Client: Which surface of the target does the binder cover?

Consultant: A set of strands, their adjoining loops and a helix face on a HicB-like antitoxin domain protein from the Terrabacteria group. The binder is an antibody Fv. Every structure and outcome here is computed, and none is measured.

Client: The target sequence is: MRRFAVVLTPDLQDGGYVVTVPSLPGCVTEGDTVEEALANAKDAIALYLQYLNDKGEVPPLDPQSIVATVEVD

The starting antibody is: VH: DVQLQESGPGLVKPSQSLSLTCTVTGYSSTKFYYLNWIRQFPGNKLEWMGYISYKGRTNYNPSLKSRISITRDTSKNQFFLQLNSVTTEDTATYYCAIQLFRDQYWGQGTLVTVSA VL: DIVLTQSPTIMSVSPGEKVTLTCSASSSVSTNMLYWYQQKPGSSPKVWIYSTSNLASGVPARFSGSGSGTSYSLTISSMEAEDAASYFCLQQSKGLWTFGGGTKLELK

Folding the sequences together gives this model.
Amino acid sequence: MRRFAVVLTPDLQDGGYVVTVPSLPGCVTEGDTVEEALANAKDAIALYLQYLNDKGEVPPLDPQSIVATVEVD
Amino acid sequence: DVQLQESGPGLVKPSQSLSLTCTVTGYSSTKFYYLNWIRQFPGNKLEWMGYISYKGRTNYNPSLKSRISITRDTSKNQFFLQLNSVTTEDTATYYCAIQLFRDQYWGQGTLVTVSA
Amino acid sequence: DIVLTQSPTIMSVSPGEKVTLTCSASSSVSTNMLYWYQQKPGSSPKVWIYSTSNLASGVPARFSGSGSGTSYSLTISSMEAEDAASYFCLQQSKGLWTFGGGTKLELK
Repeated sequence: MRRFAVVLTPDLQDGGYVVTVPSLPGCVTEGDTVEEALANAKDAIALYLQYLNDKGEVPPLDPQSIVATVEVD
Repeated sequence: DVQLQESGPGLVKPSQSLSLTCTVTGYSSTKFYYLNWIRQFPGNKLEWMGYISYKGRTNYNPSLKSRISITRDTSKNQFFLQLNSVTTEDTATYYCAIQLFRDQYWGQGTLVTVSA
Repeated sequence: DIVLTQSPTIMSVSPGEKVTLTCSASSSVSTNMLYWYQQKPGSSPKVWIYSTSNLASGVPARFSGSGSGTSYSLTISSMEAEDAASYFCLQQSKGLWTFGGGTKLELK
């Protein structure tokens, strides 16, 4: 079982979410709700991993990523 | 194999609208790519025109924003470009293209000439 | 807006010569989102190098790519006749595509 960080960016104009996967360049999808966006992200990642496997590439190692926020003035 | 095919009129008169269709075959899901329109002018300069997502979200080149519309047929893998109020400066080869993960697929292009 | 500048516009080289094509960006670009295209007359552009340095399928090993920040290059270690074509750099940021003006590589 591998874990991938996903970023859900709200589309304030059209609603819903655009999904990106920082460790997988070009892995994109979207969804109308958080639940749909996460389900589509799971599907997109699974397909991306198969795509890498078909090319003989090894997926990125999980570096134990940390998500944080910082304040700036 | 993923294939893209542009279709539409090759000749358009000034002040009218240019309308093109892109048909995508060989990939079953539209959830994982955006459909882009790109044009190439005489002299080889390439210009990205805009994209549409599977949910219909669009993003346009600011230089074209007042004249461009990209739409899709939700029941088919078809995508449409409309460019209004054309001039001879819009003469170009028009391509549709997708990025699927890290790969990009382009149609073979269609020449549209704008002249009286 | 990011501007990609490629110079020269035309480059003539003899068979066997080393070729270096450059792409300069007006601001920093992600190496993951920098592409090179090859285009021959009558054909659509084809991805030649992706993510700065990775060769697309079928691209000869004499090609290589490098760069970071605002400066990127495509190198051919030894010019072959089939390498005569136009080469474009592309960057992608937030779904927007920006093309360089291209360099036409000719065989002398």

Consultant: H: and L: mark the heavy and light chains, and unprefixed residues belong to the target. Numbering is sequential along each chain.

Client: The first step puts leucine in place of H:Lys55 in CDR-H2. The lysine forms salt bridges with Asp32 and Glu36, and meets Glu30 through packing and a backbone hydrogen bond. What happens?

Consultant: Predicted binding is about unchanged, so the starting design remains the current lead. Leucine keeps only the packing against Glu30. Gains elsewhere, such as H:Tyr34 against Val28, may offset the losses.

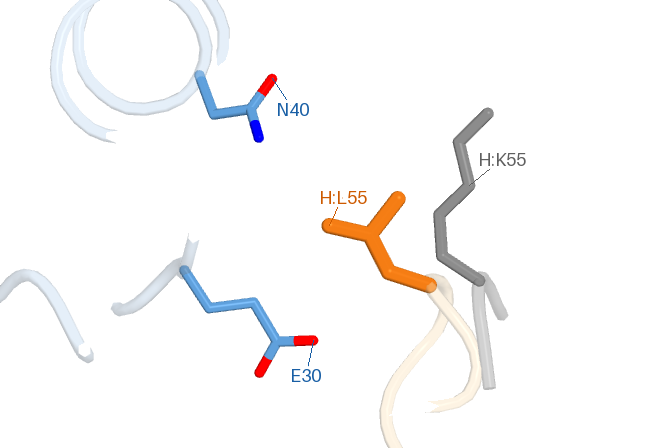
Leucine in place of H:Lys55 near Glu30 and Asn40, with the old side chain gray, the new one orange and target residues blue. In every panel, a dashed line is a polar contact in that particular model; the text follows the consensus of the predictions, so the two can differ.

Client: What about leucine in place of H:Phe101 in CDR-H3, with phenylalanine in place of L:Asn32 in CDR-L1? H:Phe101 lies against Leu47, Tyr48 and Tyr51 on the helix, and L:Asn32 touches Pro25.

Consultant: The pair is predicted to weaken binding greatly. No reliable pose emerges. Losing an aromatic ring on the helix is a plausible cause, but the two mutations cannot be separated.

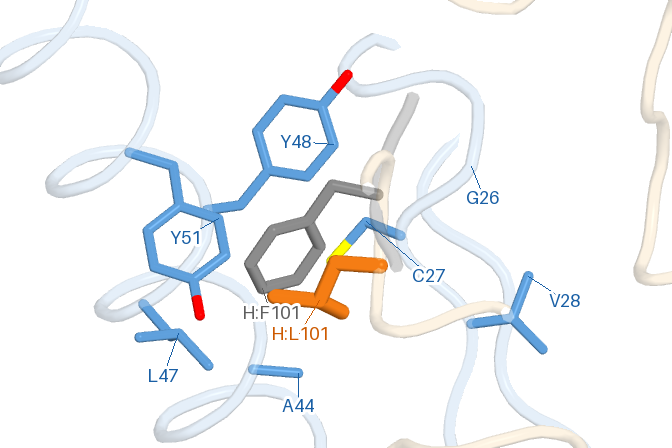
Leucine in place of H:Phe101, with Leu47, Tyr48 and Tyr51.

Client: And leucine in place of H:Asp103? This CDR-H3 aspartate packs against and hydrogen-bonds to Tyr51, and forms a salt bridge with Lys55.

Consultant: That variant is expected to be a much weaker binder, and its placement is uncertain. Leucine is similar in size but can supply neither polar interaction, which probably explains the loss.

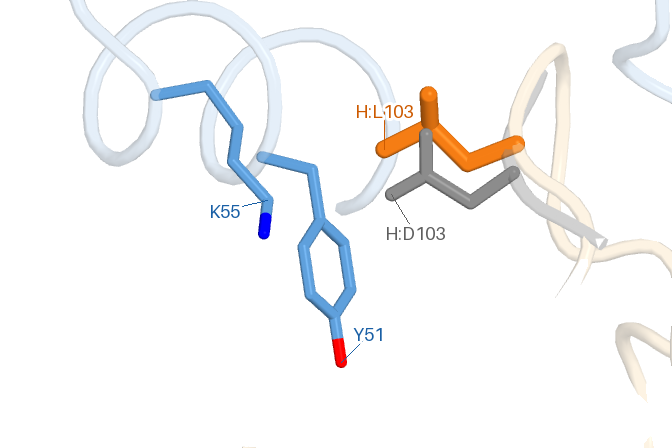
Leucine in place of H:Asp103, beside Tyr51 and Lys55.

Client: How does tyrosine in place of H:Leu100 fare? That CDR-H3 leucine has no consistent contact with the target.

Consultant: It is predicted to strengthen binding, and this design becomes the current lead. The tyrosine rests against Tyr51, suggesting that the larger ring reaches a surface leucine misses. Other contacts shift too, with H:Phe101 now touching Cys27.

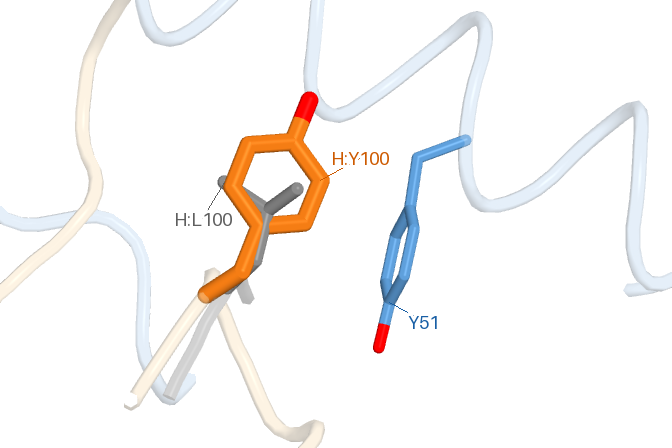
Tyrosine in place of H:Leu100, with Tyr51.

Client: Next come phenylalanine in place of H:Tyr54 and glutamate in place of H:Arg102. The CDR-H2 tyrosine hydrogen-bonds to Thr29. The CDR-H3 arginine touches Pro25, pairs with Glu57 and hydrogen-bonds through its backbone to Tyr51.

Consultant: Together they are predicted to weaken binding. Phenylalanine meets Glu30 but loses the Thr29 bond. Glutamate contacts Tyr48 and Tyr51, yet brings a negative charge close to Glu57. Repulsion, the missing hydroxyl or both could be responsible.

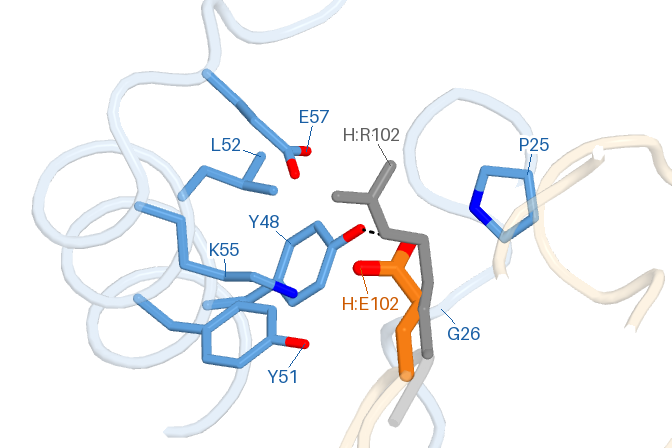
Glutamate in place of H:Arg102, with Pro25, Tyr48, Tyr51 and Glu57.

Client: What does alanine in place of H:Asp103 do, where the aspartate engages Tyr51 and Lys55?

Consultant: The result is expected to be a far weaker binder than the current lead. Alanine still touches Tyr51, but the hydrogen bond and salt bridge are gone. Taken with the leucine result, this suggests the carboxylate matters more than packing alone.

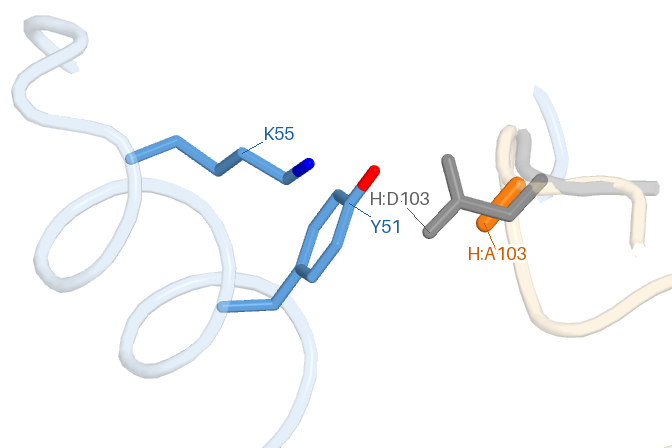
Alanine in place of H:Asp103, beside Tyr51 and Lys55.

Client: Consider histidine in place of H:Phe101 and glycine in place of H:Arg102. The ring covers Cys27, Leu47, Tyr48 and Tyr51, while the arginine reaches Pro25, Tyr51 and Glu57.

Consultant: This step is predicted to weaken binding sharply, leaving no dependable pose. Histidine is more polar, while glycine removes the charge and may loosen the loop. Either could contribute.

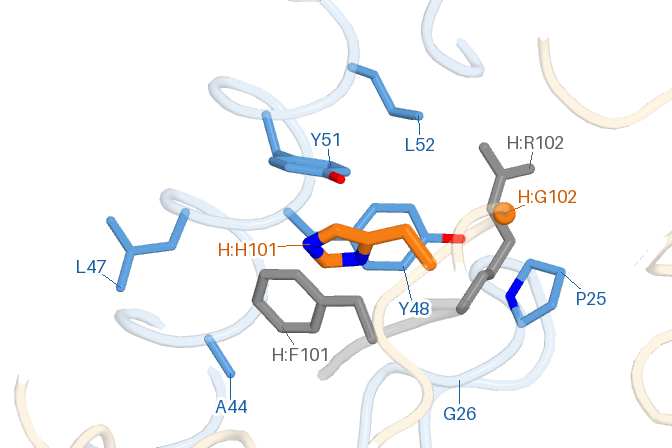
Histidine in place of H:Phe101 and glycine in place of H:Arg102, with Pro25, Leu47, Tyr48 and Tyr51.

Client: What about leucine in place of H:Lys55 again, now alongside H:Tyr100? Here the lysine lies against Glu30 and pairs with Glu36.

Consultant: This time the design is expected to be a stronger binder, and it becomes the current lead. Leucine keeps the Glu30 contact without the salt bridge, and H:Phe32 loses packing against Thr29, Asp43 and Ala44. These contacts do not explain the gain, though the two results suggest a mutation's effect can depend on its background.

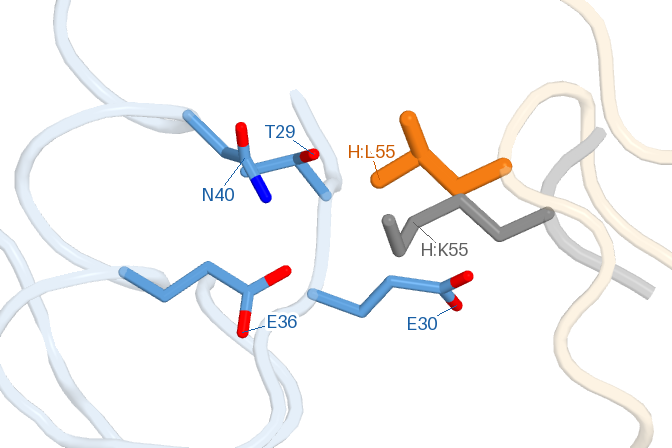
Leucine in place of H:Lys55, with Thr29, Glu30, Glu36 and Asn40.

Client: And valine in place of H:Phe101, whose ring spans Cys27, Leu47, Tyr48 and Tyr51?

Consultant: It is predicted to weaken binding greatly. Valine keeps the tyrosine contacts but loses Cys27 and Leu47, so it appears too short to fill this hydrophobic patch.

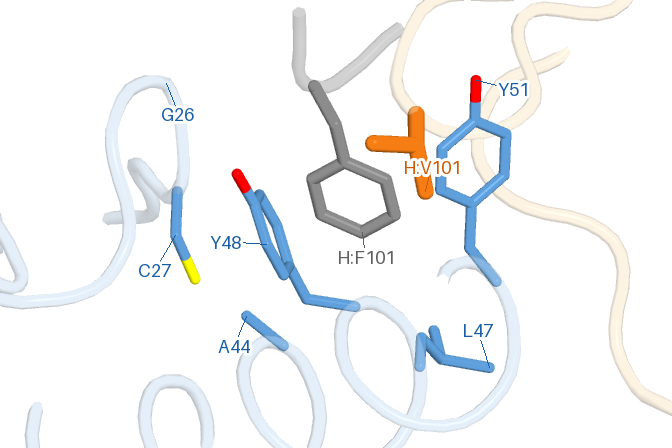
Valine in place of H:Phe101, with Cys27, Leu47, Tyr48 and Tyr51.

Client: What follows from aspartate in place of H:Arg57 in CDR-H2? The arginine forms salt bridges with Asp11 and Asp32, hydrogen-bonds to the Gly15 backbone and lies against Glu30.

Consultant: A much weaker binder is expected. There is no trustworthy pose to inspect, but this acidic cluster would probably repel another negative charge.

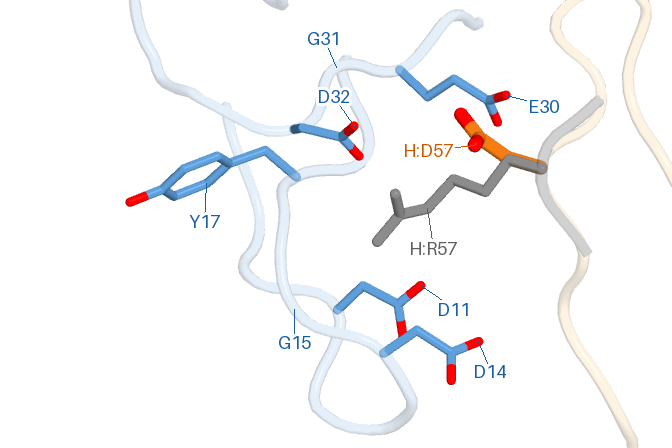
Aspartate in place of H:Arg57, overlaid on the earlier pose near Asp11, Gly15, Glu30 and Asp32.

Client: Suppose there is threonine in place of H:Arg57, which faces that cluster, and glycine in place of H:Asp103, the partner of Tyr51 and Lys55.

Consultant: The combination is predicted to weaken binding severely, again without a reliable pose. Both mutations remove side chains that form salt bridges, a likely cause, although their shares are unknown.

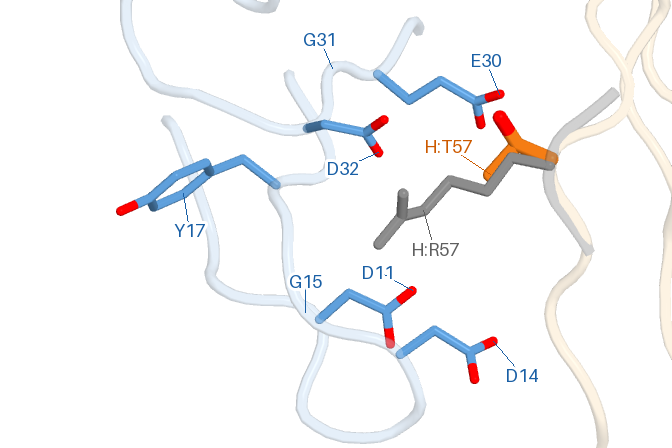
Threonine in place of H:Arg57, overlaid on the earlier pose near Asp11, Asp14, Glu30 and Asp32.

Client: How about phenylalanine in place of H:Tyr60, a CDR-H2 residue that only grazes Gln13?

Consultant: Predicted binding stays about the same, so the current lead keeps tyrosine. Phenylalanine hydrogen-bonds to Gln13 through its backbone, and the hydroxyl seems to matter little.

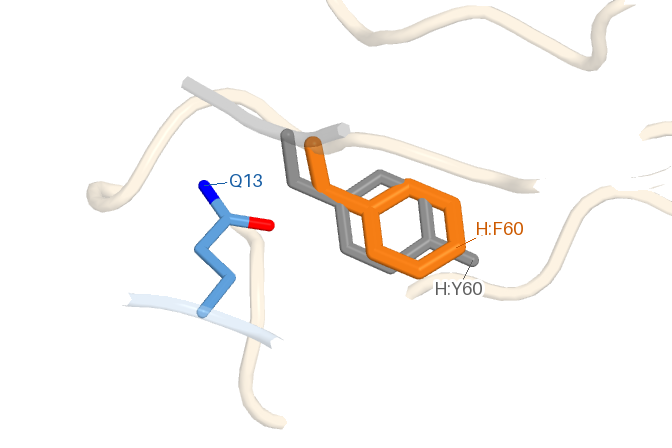
Phenylalanine in place of H:Tyr60, beside Gln13.

Client: Another step has leucine in place of H:Phe32 in CDR-H1 and threonine in place of H:Phe101. The former ring brushes Val28, Ala44 and Leu47, and the latter covers Cys27, Leu47, Tyr48 and Tyr51.

Consultant: This design is expected to be a far weaker binder. Leucine settles against Cys27, Ala44 and Leu47, while threonine retains only Tyr48 and Tyr51. The resemblance to valine suggests H:Thr101 is costly, but this step does not isolate it.

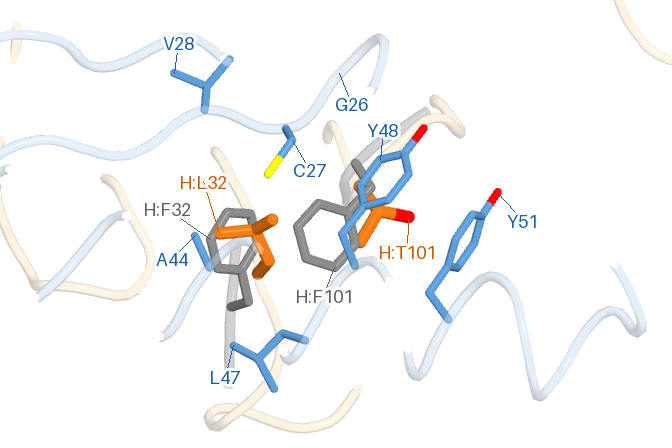
Threonine in place of H:Phe101 and leucine in place of H:Phe32, with Cys27, Ala44, Leu47, Tyr48 and Tyr51.

Client: What about tryptophan in place of H:Phe101, on that same patch of Cys27 and helix residues?

Consultant: It is predicted to weaken binding, though less than valine. Tryptophan keeps those contacts and adds Ala44, and H:Phe32 regains packing. However, H:Tyr100 loses Tyr51 and H:Arg102 loses Pro25, so the bulkier ring may displace its neighbors.

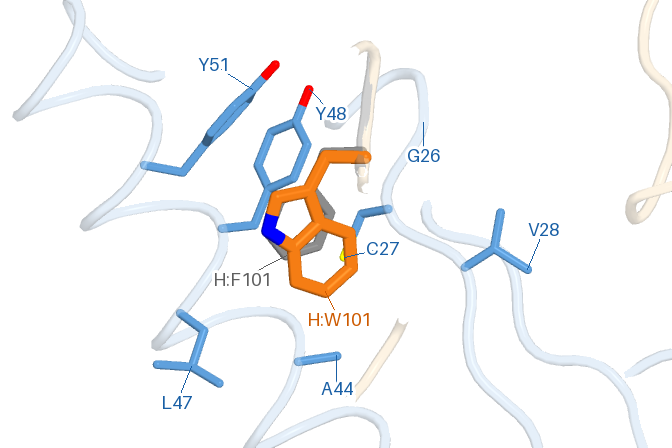
Tryptophan in place of H:Phe101, with Cys27, Ala44, Leu47, Tyr48 and Tyr51.

Client: And arginine in place of H:Lys31 with tyrosine in place of H:Phe32, both in CDR-H1? The lysine has no persistent contact, and the phenylalanine only skims Val28, Ala44 and Leu47.

Consultant: The pair is predicted to strengthen binding and joins the current lead. Arginine lies against Leu47, while tyrosine packs against Val28 and hydrogen-bonds to its backbone. The hydroxyl may anchor the loop to the strand, but neither mutation can take sole credit.

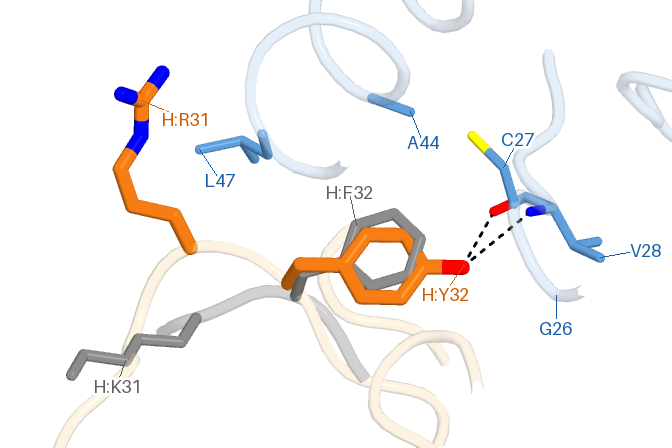
Arginine in place of H:Lys31 and tyrosine in place of H:Phe32, with Val28, Ala44 and Leu47.

Client: Which design is best overall?

Consultant: The one carrying H:Arg31, H:Tyr32, H:Leu55 and H:Tyr100. It is expected to be a much stronger binder than the start, and its interface is modelled with confidence. Its sequence is: VH: DVQLQESGPGLVKPSQSLSLTCTVTGYSSTRYYYLNWIRQFPGNKLEWMGYISYLGRTNYNPSLKSRISITRDTSKNQFFLQLNSVTTEDTATYYCAIQYFRDQYWGQGTLVTVSA VL: DIVLTQSPTIMSVSPGEKVTLTCSASSSVSTNMLYWYQQKPGSSPKVWIYSTSNLASGVPARFSGSGSGTSYSLTISSMEAEDAASYFCLQQSKGLWTFGGGTKLELK

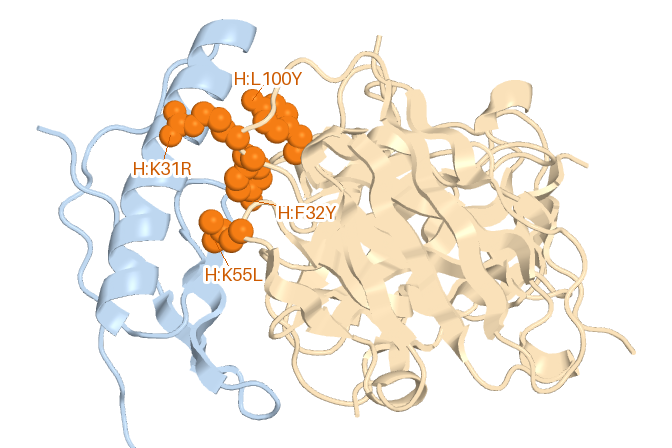
The final complex, with the target pale blue, the binder pale orange and side chains that differ from the start as orange spheres.

Client: What does this target want from a binder?

Consultant: The predictions favor an interface carried by the heavy chain. On the helix, they prefer tyrosine at H:100 against Tyr51, phenylalanine at H:101 on the hydrophobic patch, and aspartate at H:103 for Tyr51 and Lys55. Arginine at H:102 complements Glu57, though it is never changed alone. Across the strands and loops, they favor arginine at H:57 for the acidic cluster, leucine at H:55 once H:Tyr100 is present, and H:Tyr32 bonding to the Val28 backbone, together with H:Arg31.

They argue against shrinking or enlarging H:Phe101, removing the carboxylate of H:Asp103, and placing a negative charge at H:57 or, less certainly, H:102.